# Nanobody variants against a bacterial GNAT family N-acetyltransferase

The target was a bacterial GNAT family N-acetyltransferase.

Target sequence: MRYNQFNQPIGEGLEAFNLPPNPEVTVLNGQYCRLEKLSEHHIDDLYNHFSLDDDAPNWTYLSEEPVKDKDEFKQYINNQINSQDPYFMAIINQDTNEVLGEFSLLRINPNDASIEVGHIHFSNALKQTRIATDAHYLLASYVFETLGYRRYEWKCDDLNKPSMKSAKRLGFTYEGTFRQHKIYKTRNRNTAWFSMLDSEWPHIKQQYERWLSLSNFDINGQQFERLNIQ

Starting nanobody (VHH) sequence: EVQLVESGGGLVQPGGSLRLSCAASDYAFNFGIMGWYRQAPGKGREFVAAILSDGRADFADSVKGRFTISRDNSKNTVYLQMNSLRAEDTAVYYCAARRILPPGDTYWGQGTQVTVSS

Here is the predicted structure of the unmutated complex.
């Protein structure tokens, strides 16, 4: 416990901590997928997934409604391409080169060494696959090991129970729910807040690597063991 | 249709070595994952080793340190070097190839017998 000159308790010192930079990576290569900075050559594959009627439920907790028109969709993705915060990345199958989804780093705050993963839009082909977990592994590795952030955040509508379950599975810790935090799509959002810390990452990384191991999957591609970070 | 052809099986004494090969017939088909499974009498088919196109590999605990795996992408061929063989390694060894995601099928070879006996 540290105390100031007034005998008040104060937090642990960070005088030797070097503040991280903004994201600037264009490619991260993983075992099963790669992440690429979102660009125009990803648009066609993303359109083919995101314009499908059965993808419409994947838009529910995003800020946008489903975009079916191809010219409108191009503009939607071009706005993401041109953004530095959120910093969007495409998720690509390493053996087929098909783009299966996207997510971003956002609320990028080097001065507090905090950053969020969000705007997660996984196609139905990507959800619940080893590629989806490999994508999160790559992004978290980049955030903690390459950039040096201290706090990695996950936020979602508290009605988005699948997202809350995913955050817990991926090693994020629930911190609380902000009541009436936002209005979006003319409705209320209570926001569930989760975080992962740099001090936790070495253990979490080990569990990701164990789960992603080729030996964890049977002849049909089914996991033998679930991802268990606890 | 992709066909996988294994070779290199046989009878060997405990402590011996064998090298298995598996060649895929489709030169243009890119398999993200190639590997080996084995099946002993009365048992299910179990994982032995697998290798990604970039050379990253993984092994079952029972063979780590004794077996190595490599692939030659230009020949669509995967190799399993088996050293320090034990009686419990006796099985039919199957080559397998697949893409990382469904709906791609797992392609299997016919199997090659490996027998470790004194």
């Amino acid at each position: 416990m540290r105390y100031n000159q007034f005998n008040q308790p104060i937090g642990e010192g960070l005088e030797a901590f070097n503040l991280p930079p903004n994201p600037e990576v264009t490619v991260l290569n993983g075992q099963y997928c790669r992440l690429e900075k979102l660009s125009e050559h990803h648009i066609d594959d993303l359109y083919n997934h995101f314009s499908l009627d059965d993808d419409a439920p994947n838009w529910t907790y995003l800020s946008e409604e489903p975009v079916k028109d191809k010219d409108e969709f191009k503009q939607y993705i071009n706005n993401q391409i041109n953004s530095q915060d959120p910093y969007f990345m495409a998720i690509i199958n390493q053996d087929t080169n098909e783009v299966l989804g996207e997510f971003s780093l956002l609320r990028i705050n080097p001065n507090d060494a905090s950053i969020e993963v969000g705007h997660i839009h996984f196609s139905n082909a990507l959800k619940q696959t080893r590629i989806a977990t490999d994508a999160h592994y790559l992004l978290a590795s980049y955030v903690f090991e390459t950039l040096g952030y201290r706090r990695y955040e996950w936020k979602c509508d508290d009605l988005n129970k699948p997202s809350m379950k995913s955050a817990k599975r991926l090693g994020f810790t629930y911190e609380g729910t902000f009541r009436q935090h936002k209005i979006y799509k003319t409705r209320n959002r209570n926001t569930a807040w989760f975080s992962m810390l740099d001090s936790e990452w070495p253990h979490i990384k080990q569990q990701y690597e164990r789960w992603l191991s080729l030996s964890n999957f049977d002849i049909n591609g089914q996991q033998f063991e679930r991802l268990n970070i606890q | 249709e992709v066909q996988l052809v294994e070779s290199g099986g046989g009878l060997v004494q405990p402590g011996g070595s064998l090298r298995l090969s598996c060649a895929a017939s489709d030169y243009a088909f890119n398999f993200g994952i190639m590997g080996w499974y084995r099946q002993a009498p009365g048992k299910g088919r179990e994982f032995v080793a697998a290798i990604l196109s970039d050379g990253r590999a993984d092994f079952a605990d029972s063979v780590k340190g004794r077996f190595t795996i490599s692939r030659d992408n230009s020949k669509n061929t995967v190799y399993l070097q088996m050293n320090s063989l034990r009686a419990e390694d006796t099985a039919v060894y199957y080559c397998a190839a697949r893409r990382i995601l469904p709906p791609g099928d797992t392609y299997w070879g016919q199997g090659t017998q490996v027998t470790v006996s004194s």

All structures and binding outcomes described here were computed rather than measured.

## CDR2 beside target Leu214 and Ser215

With p.Asp58Phe in CDR2, the binder was predicted to bind the target worse than the starting design did. Binder Asp58 had hydrogen-bonded to target Ser213 and Ser215, including the Ser215 backbone, while resting against target Leu214. The variant could not be placed reliably, so its contacts were unknown, but a phenyl ring could not have supplied those hydrogen bonds. The starting design remained the template, meaning the best design so far and the basis for the next change.

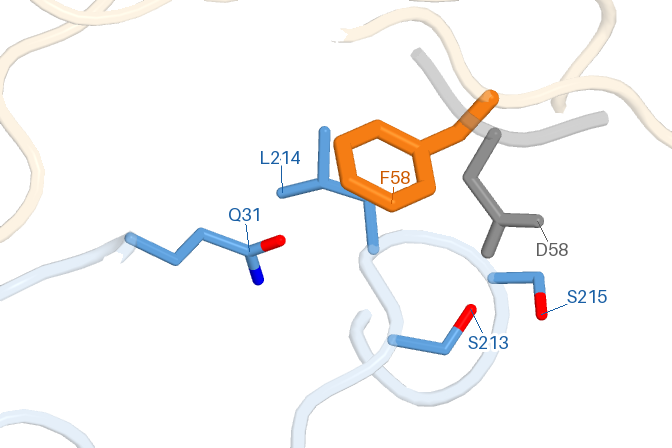
The site of p.Asp58Phe, with the old side chain in gray, the new one in orange and target Gln31, Ser213, Leu214 and Ser215 in blue. Here and below, any dashes link polar atoms that lie close in one sampled model; the description keeps to bonds found in a majority of the models.

## CDR3 around target Arg130 and Ile131

Predicted binding dropped with p.Arg98Lys. In the template, CDR3 residue Arg98 lay close to target Arg130, bringing like charges together. Lysine kept the positive charge while giving up the broad hydrogen-bonding group of arginine, so it may have retained a liability and lost something useful. No dependable model of the complex emerged to support that reading, and the change was dropped.

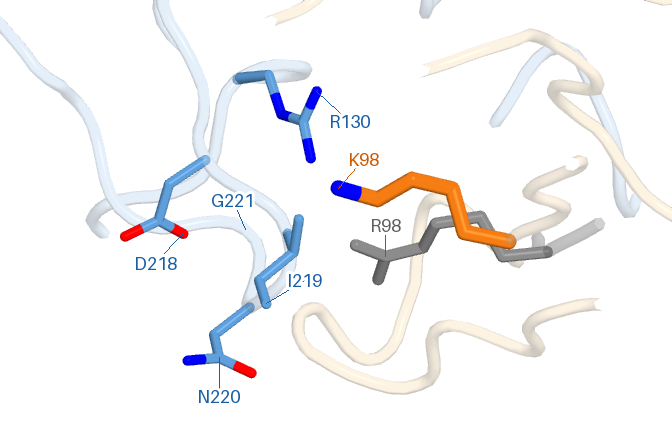
The site of p.Arg98Lys, with target Arg130 and Asp218 through Gly221.

The change p.Leu101Tyr probably impaired binding, according to the prediction. Binder Leu101 had nestled against target Thr129 and Ile131, whose branched side chains suited an aliphatic partner. The position of the tyrosine variant was uncertain. Its longer, more rigid side chain and polar tip may have fitted this patch poorly, and the template kept leucine.

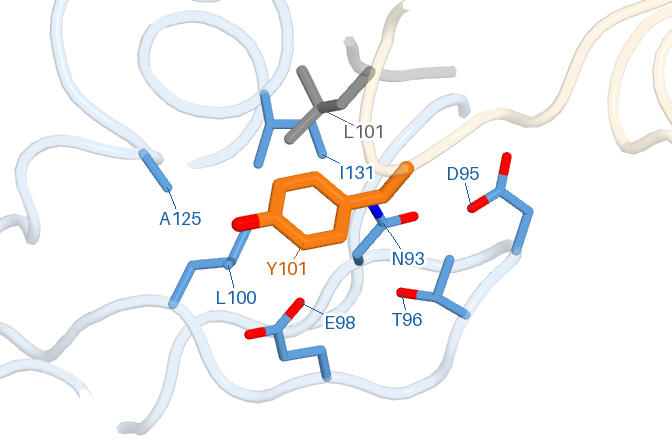
The p.Leu101Tyr variant laid onto the template's pose, with target residues including Asn93, Leu100, Ala125 and Ile131.

At the same position, p.Leu101His was a computed loss for binding. Again no trustworthy arrangement showed what replaced the leucine's contact with target Thr129 and Ile131. Histidine is smaller than tyrosine, so length alone seemed an incomplete explanation. Both put a flat ring with polar atoms in place of a branched hydrocarbon, which suggested a preference for the shape and nonpolar character of leucine. The template stayed as it was.

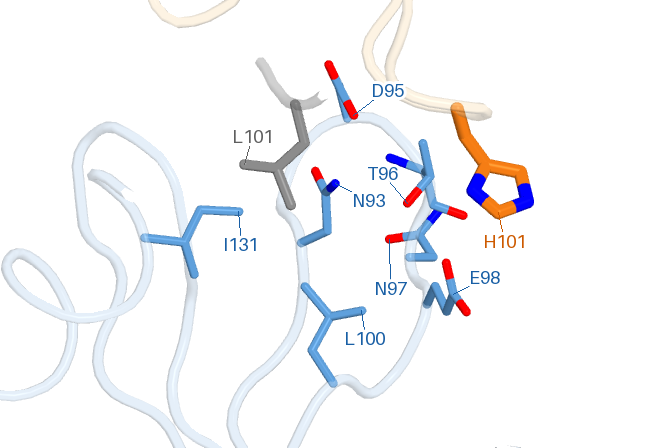
The p.Leu101His variant laid onto the template's pose, with target residues including Asn93, Asp95, Leu100 and Ile131.

When p.Ile100Trp was made, the binder was expected to bind less well. Binder Ile100 had fitted among target Tyr32, Asp95, Arg130 and Ile131, and its backbone had hydrogen-bonded to Asp95. The variant had no convincing placement. An indole was plausibly too bulky for such a surrounded position, where any displacement could also disturb the backbone bond. Isoleucine was retained.

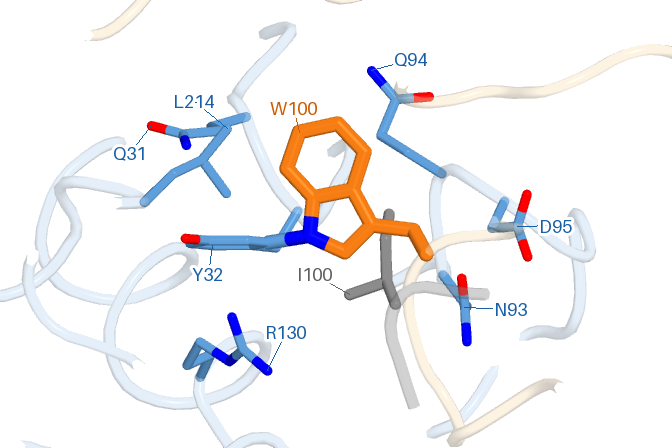
The site of p.Ile100Trp, with target residues including Tyr32, Asp95, Arg130 and Leu214.

## CDR2 near target Asp95

Given p.Ser53Lys, predicted binding rose sharply. Binder Ser53 had made no consistent contact with the target, whereas lysine reached the backbone of target Asp95 and hydrogen-bonded to it. Its length, together with a positive charge beside an acidic residue, probably accounted for the benefit.

Other contacts shifted as well. The backbone of binder Gly32 gained a hydrogen bond to target Asp95, and binder Thr106 settled against target Ile219. Binder Asp58 gained packing against target Ser215 but lost its hydrogen bond to target Ser213. This variant became the template.

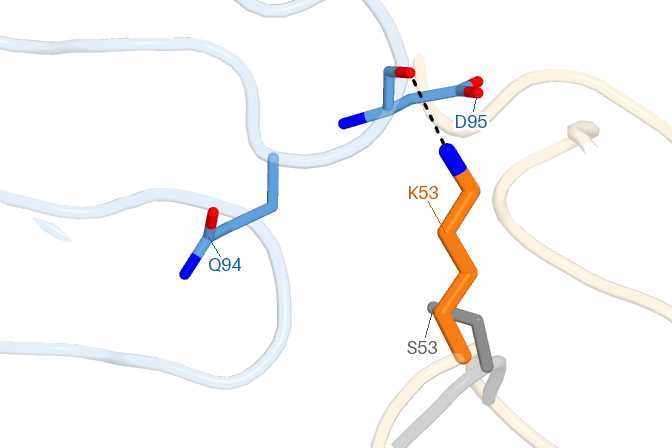
The site of p.Ser53Lys, with target Gln94 and Asp95.

## Nonpolar contacts of CDR1 and CDR3

In the models, p.Ile33Tyr impaired binding severely relative to the Lys53 template. CDR1 residue Ile33 had leaned on target Leu214, a side chain also contacted by binder Ala50 and Leu52. Where the tyrosine variant sat could not be established. A large phenolic ring may have crowded this shared hydrophobic cluster, and the change was not kept.

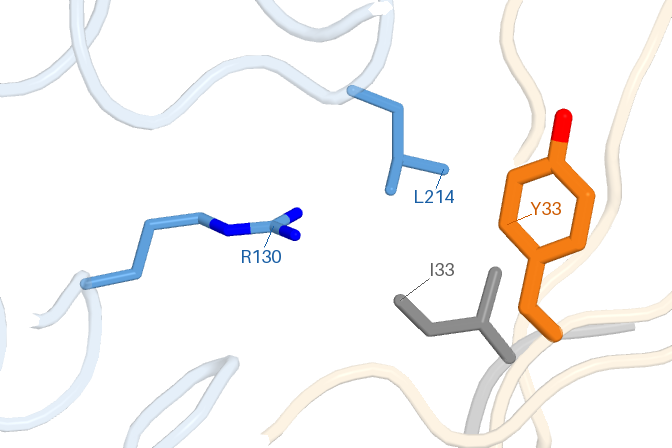
The site of p.Ile33Tyr, with target Arg130 and Leu214.

The CDR3 change p.Ile100Glu was a large predicted loss for binding. Target Arg130 might have offered glutamate a partner, but the isoleucine had also touched target Tyr32, Ile131 and the acidic Asp95. No reliable complex was obtained. The likely costs were a partly buried charge, repulsion from Asp95 and lost nonpolar packing. Together with the tryptophan result, this pointed to a need for a medium-sized hydrophobic residue, and binder Ile100 stayed.

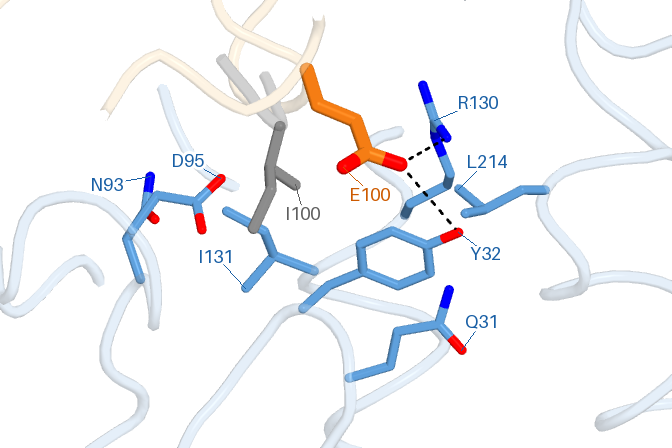
The site of p.Ile100Glu, with target residues including Tyr32, Asp95, Arg130 and Ile131.

## The loops surrounding target Asp95

With p.Asn30Tyr in CDR1, the binder was computed to bind worse. Binder Asn30 had hydrogen-bonded to the backbone of target Asp95 in the starting design, but in the current template it only grazed that residue, as did tyrosine. Elsewhere, binder Thr106 lost its packing against target Ile219. The local contacts did not explain the decline, and asparagine was kept.

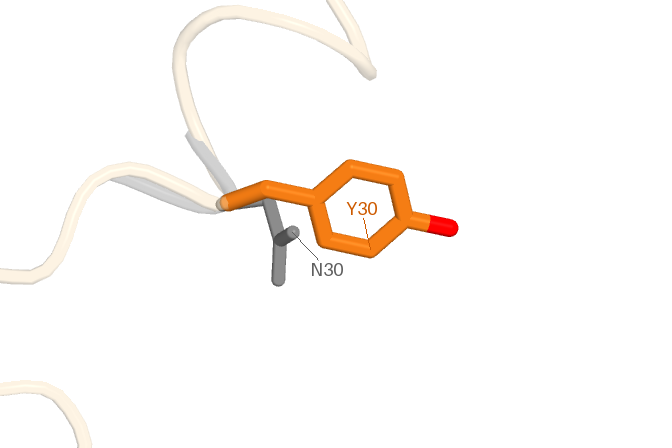
The site of p.Asn30Tyr, with no target residue close enough to be drawn.

Modelled binding rose with the neighboring change, p.Phe31His. Both the old and the new binder residue made only glancing contact with target Asp95, and binder Asp58 lost its packing against target Ser215. A smaller, more polar ring may have been more comfortable near an aspartate, but no new contact accounted for the gain. The variant became the template, which now carried His31 and Lys53.

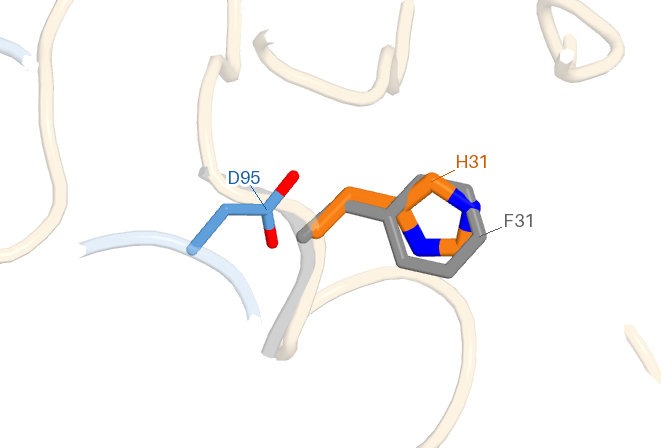
The site of p.Phe31His, with target Asp95.

The change p.Gly32Met was predicted to impair binding greatly. Binder Gly32 had hydrogen-bonded to target Asp95 through its backbone, and the methionine variant found no well-defined position on the target. Having no side chain, glycine may have allowed a close approach or a CDR1 conformation that a larger residue disturbed. It remained in the template.

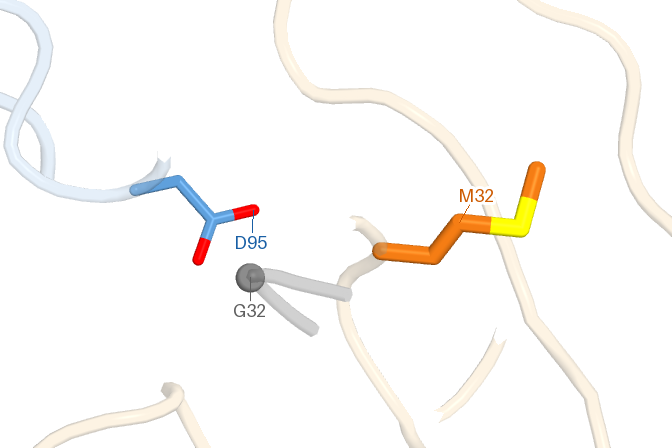
The site of p.Gly32Met, with target Asp95.

In CDR3, p.Arg99Gln was a loss for computed binding. Binder Arg99 formed a salt bridge with target Asp95 in this template, while glutamine merely brushed target Asp95 and Thr96. A shorter, neutral amide could not replace the charge pair, which was the probable reason for the decline. Arginine was carried forward.

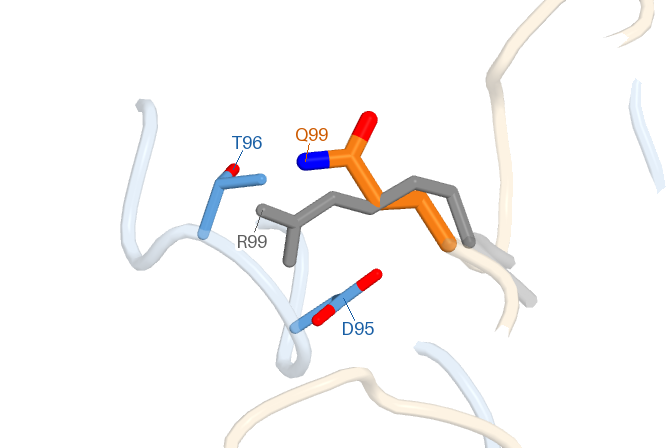
The site of p.Arg99Gln, with target Asp95 and Thr96.

Once p.Lys53Ala was made, the binder was expected to bind far worse. In this template, binder Lys53 both hydrogen-bonded to the backbone of target Asp95 and formed a salt bridge with its side chain. The alanine variant could not be positioned with any certainty. Like the original serine, alanine lacked both reach and charge, supporting the inference that a long, basic residue suited this spot. Lysine stayed.

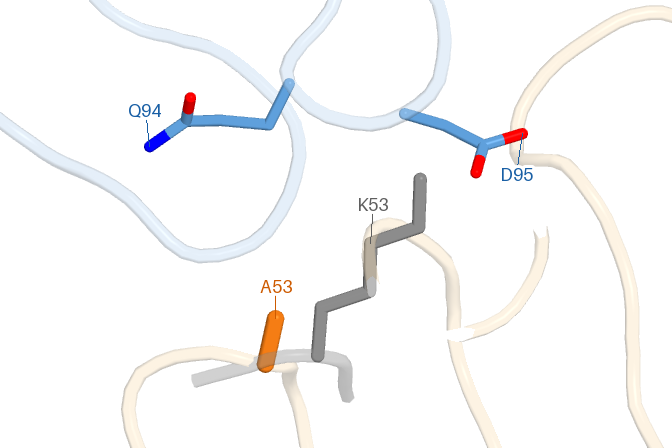
The site of p.Lys53Ala, with target Gln94 and Asp95.

## The target segment from Ser213 to Gly221

Predicted binding fell steeply with p.Asp58Met. In the template, binder Asp58 hydrogen-bonded to the backbone of target Leu214 and Ser215 and to the Ser215 side chain, and it also lay against Leu214. The variant's binding geometry was unresolved. Methionine is more flexible than the phenylalanine tried earlier, yet neither was tolerated, suggesting that nonpolar contact could not substitute for the carboxylate's hydrogen bonds. Aspartate was kept.

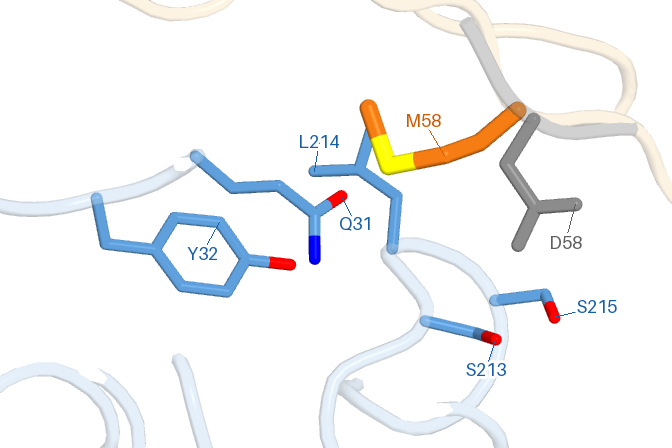
The p.Asp58Met variant laid onto the template's pose, with target Gln31, Tyr32, Ser213, Leu214 and Ser215.

The change p.Arg98Leu probably improved binding, as modelled. Binder Arg98 had by now been hydrogen-bonding to the backbone of target Asp218 and resting on target Ile219, but it was still close to the positive target Arg130. Leucine gave up those contacts and only skimmed target Asp95. Binder Pro102 gained packing against target Gly221, while binder Thr106 lost its packing against target Ile219.

Relief of charge repulsion may have outweighed the lost contacts. That reading also fitted the earlier lysine variant, which had kept the charge and brought no benefit. Leu98 joined His31 and Lys53 in the template.

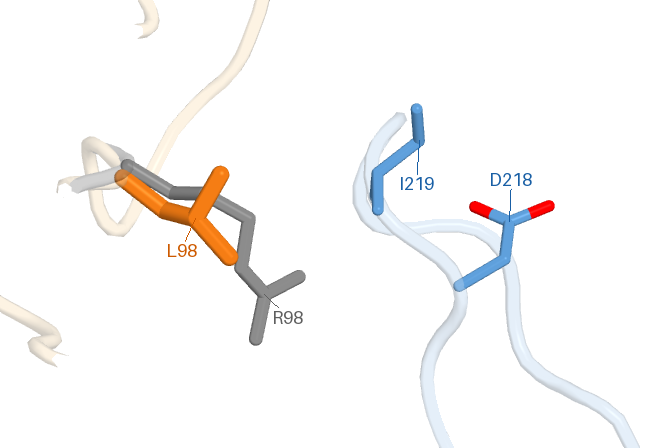
The site of p.Arg98Leu, with target Asp218 and Ile219.

## CDR1 beside target Gln94 and Asp95

The change p.Gly32Leu was a predicted loss for binding. Leucine preserved the glycine's backbone hydrogen bond to target Asp95 and added packing against target Tyr32, Gln94 and Asp95. Binder Lys53 also regained a salt bridge with Asp95, and binder Arg99 gained packing against it.

However, binder Ile100 lost both its backbone hydrogen bond and its packing with target Asp95, and binder Leu101 lost its packing against target Thr129. Bulk at binder position 32 apparently came at the expense of CDR3 contacts, which might also have explained the methionine result. The template kept glycine.

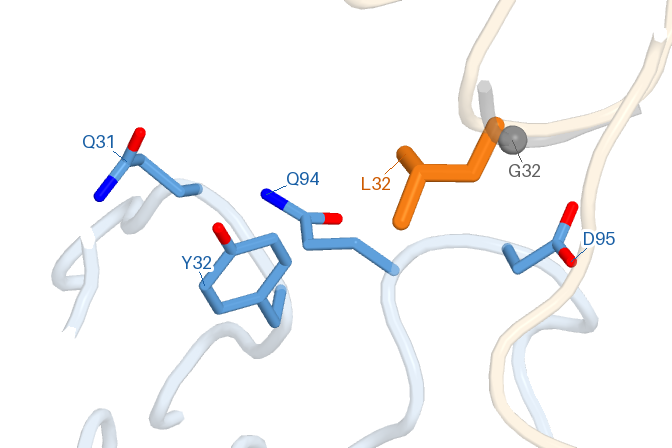
The site of p.Gly32Leu, with target Gln31, Tyr32, Gln94 and Asp95.

## The whole interface

The highest-ranked design was p.Phe31His + p.Ser53Lys + p.Arg98Leu. Its predicted binding was far better than that of the starting design, and its interface was modelled with confidence.

Final sequence: EVQLVESGGGLVQPGGSLRLSCAASDYAFNHGIMGWYRQAPGKGREFVAAILKDGRADFADSVKGRFTISRDNSKNTVYLQMNSLRAEDTAVYYCAALRILPPGDTYWGQGTQVTVSS

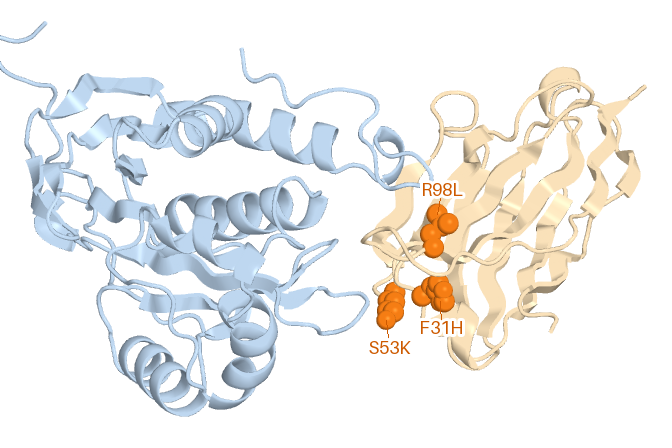
The whole final complex, with the target in pale blue, the binder in pale orange and the side chains of p.Phe31His + p.Ser53Lys + p.Arg98Leu as orange spheres.

The predictions favored a binder whose CDRs converged on target Asp95. Long, basic side chains suited binder positions 53 and 99, where lysine bonded to the Asp95 backbone and arginine paired with its carboxylate. The backbones of binder Gly32 and Ile100 added further hydrogen bonds to it. Nearby in the binder, histidine was preferred to phenylalanine at 31 and asparagine to tyrosine at 30, for reasons the contacts left open.

Branched aliphatic side chains were favored at binder position 33, against target Leu214, and at 100 and 101, around target Ile131. Binder position 58 did best with aspartate, a compact hydrogen-bond acceptor for target Leu214 and Ser215, and position 98 with uncharged leucine. Binder Tyr37 and Trp108 against target Ile219, binder Phe47 against target Ser215, and the packing of binder Ala50, Leu52, Arg56 and Pro102 completed the interface, although none of these was varied.

In the binder, the predictions argued against bulk at 32, aromatic rings at 33, 100 or 101, an acid at 100, nonpolar replacements at 58, shorter neutral residues at 53 or 99, and a positive charge at 98 near target Arg130.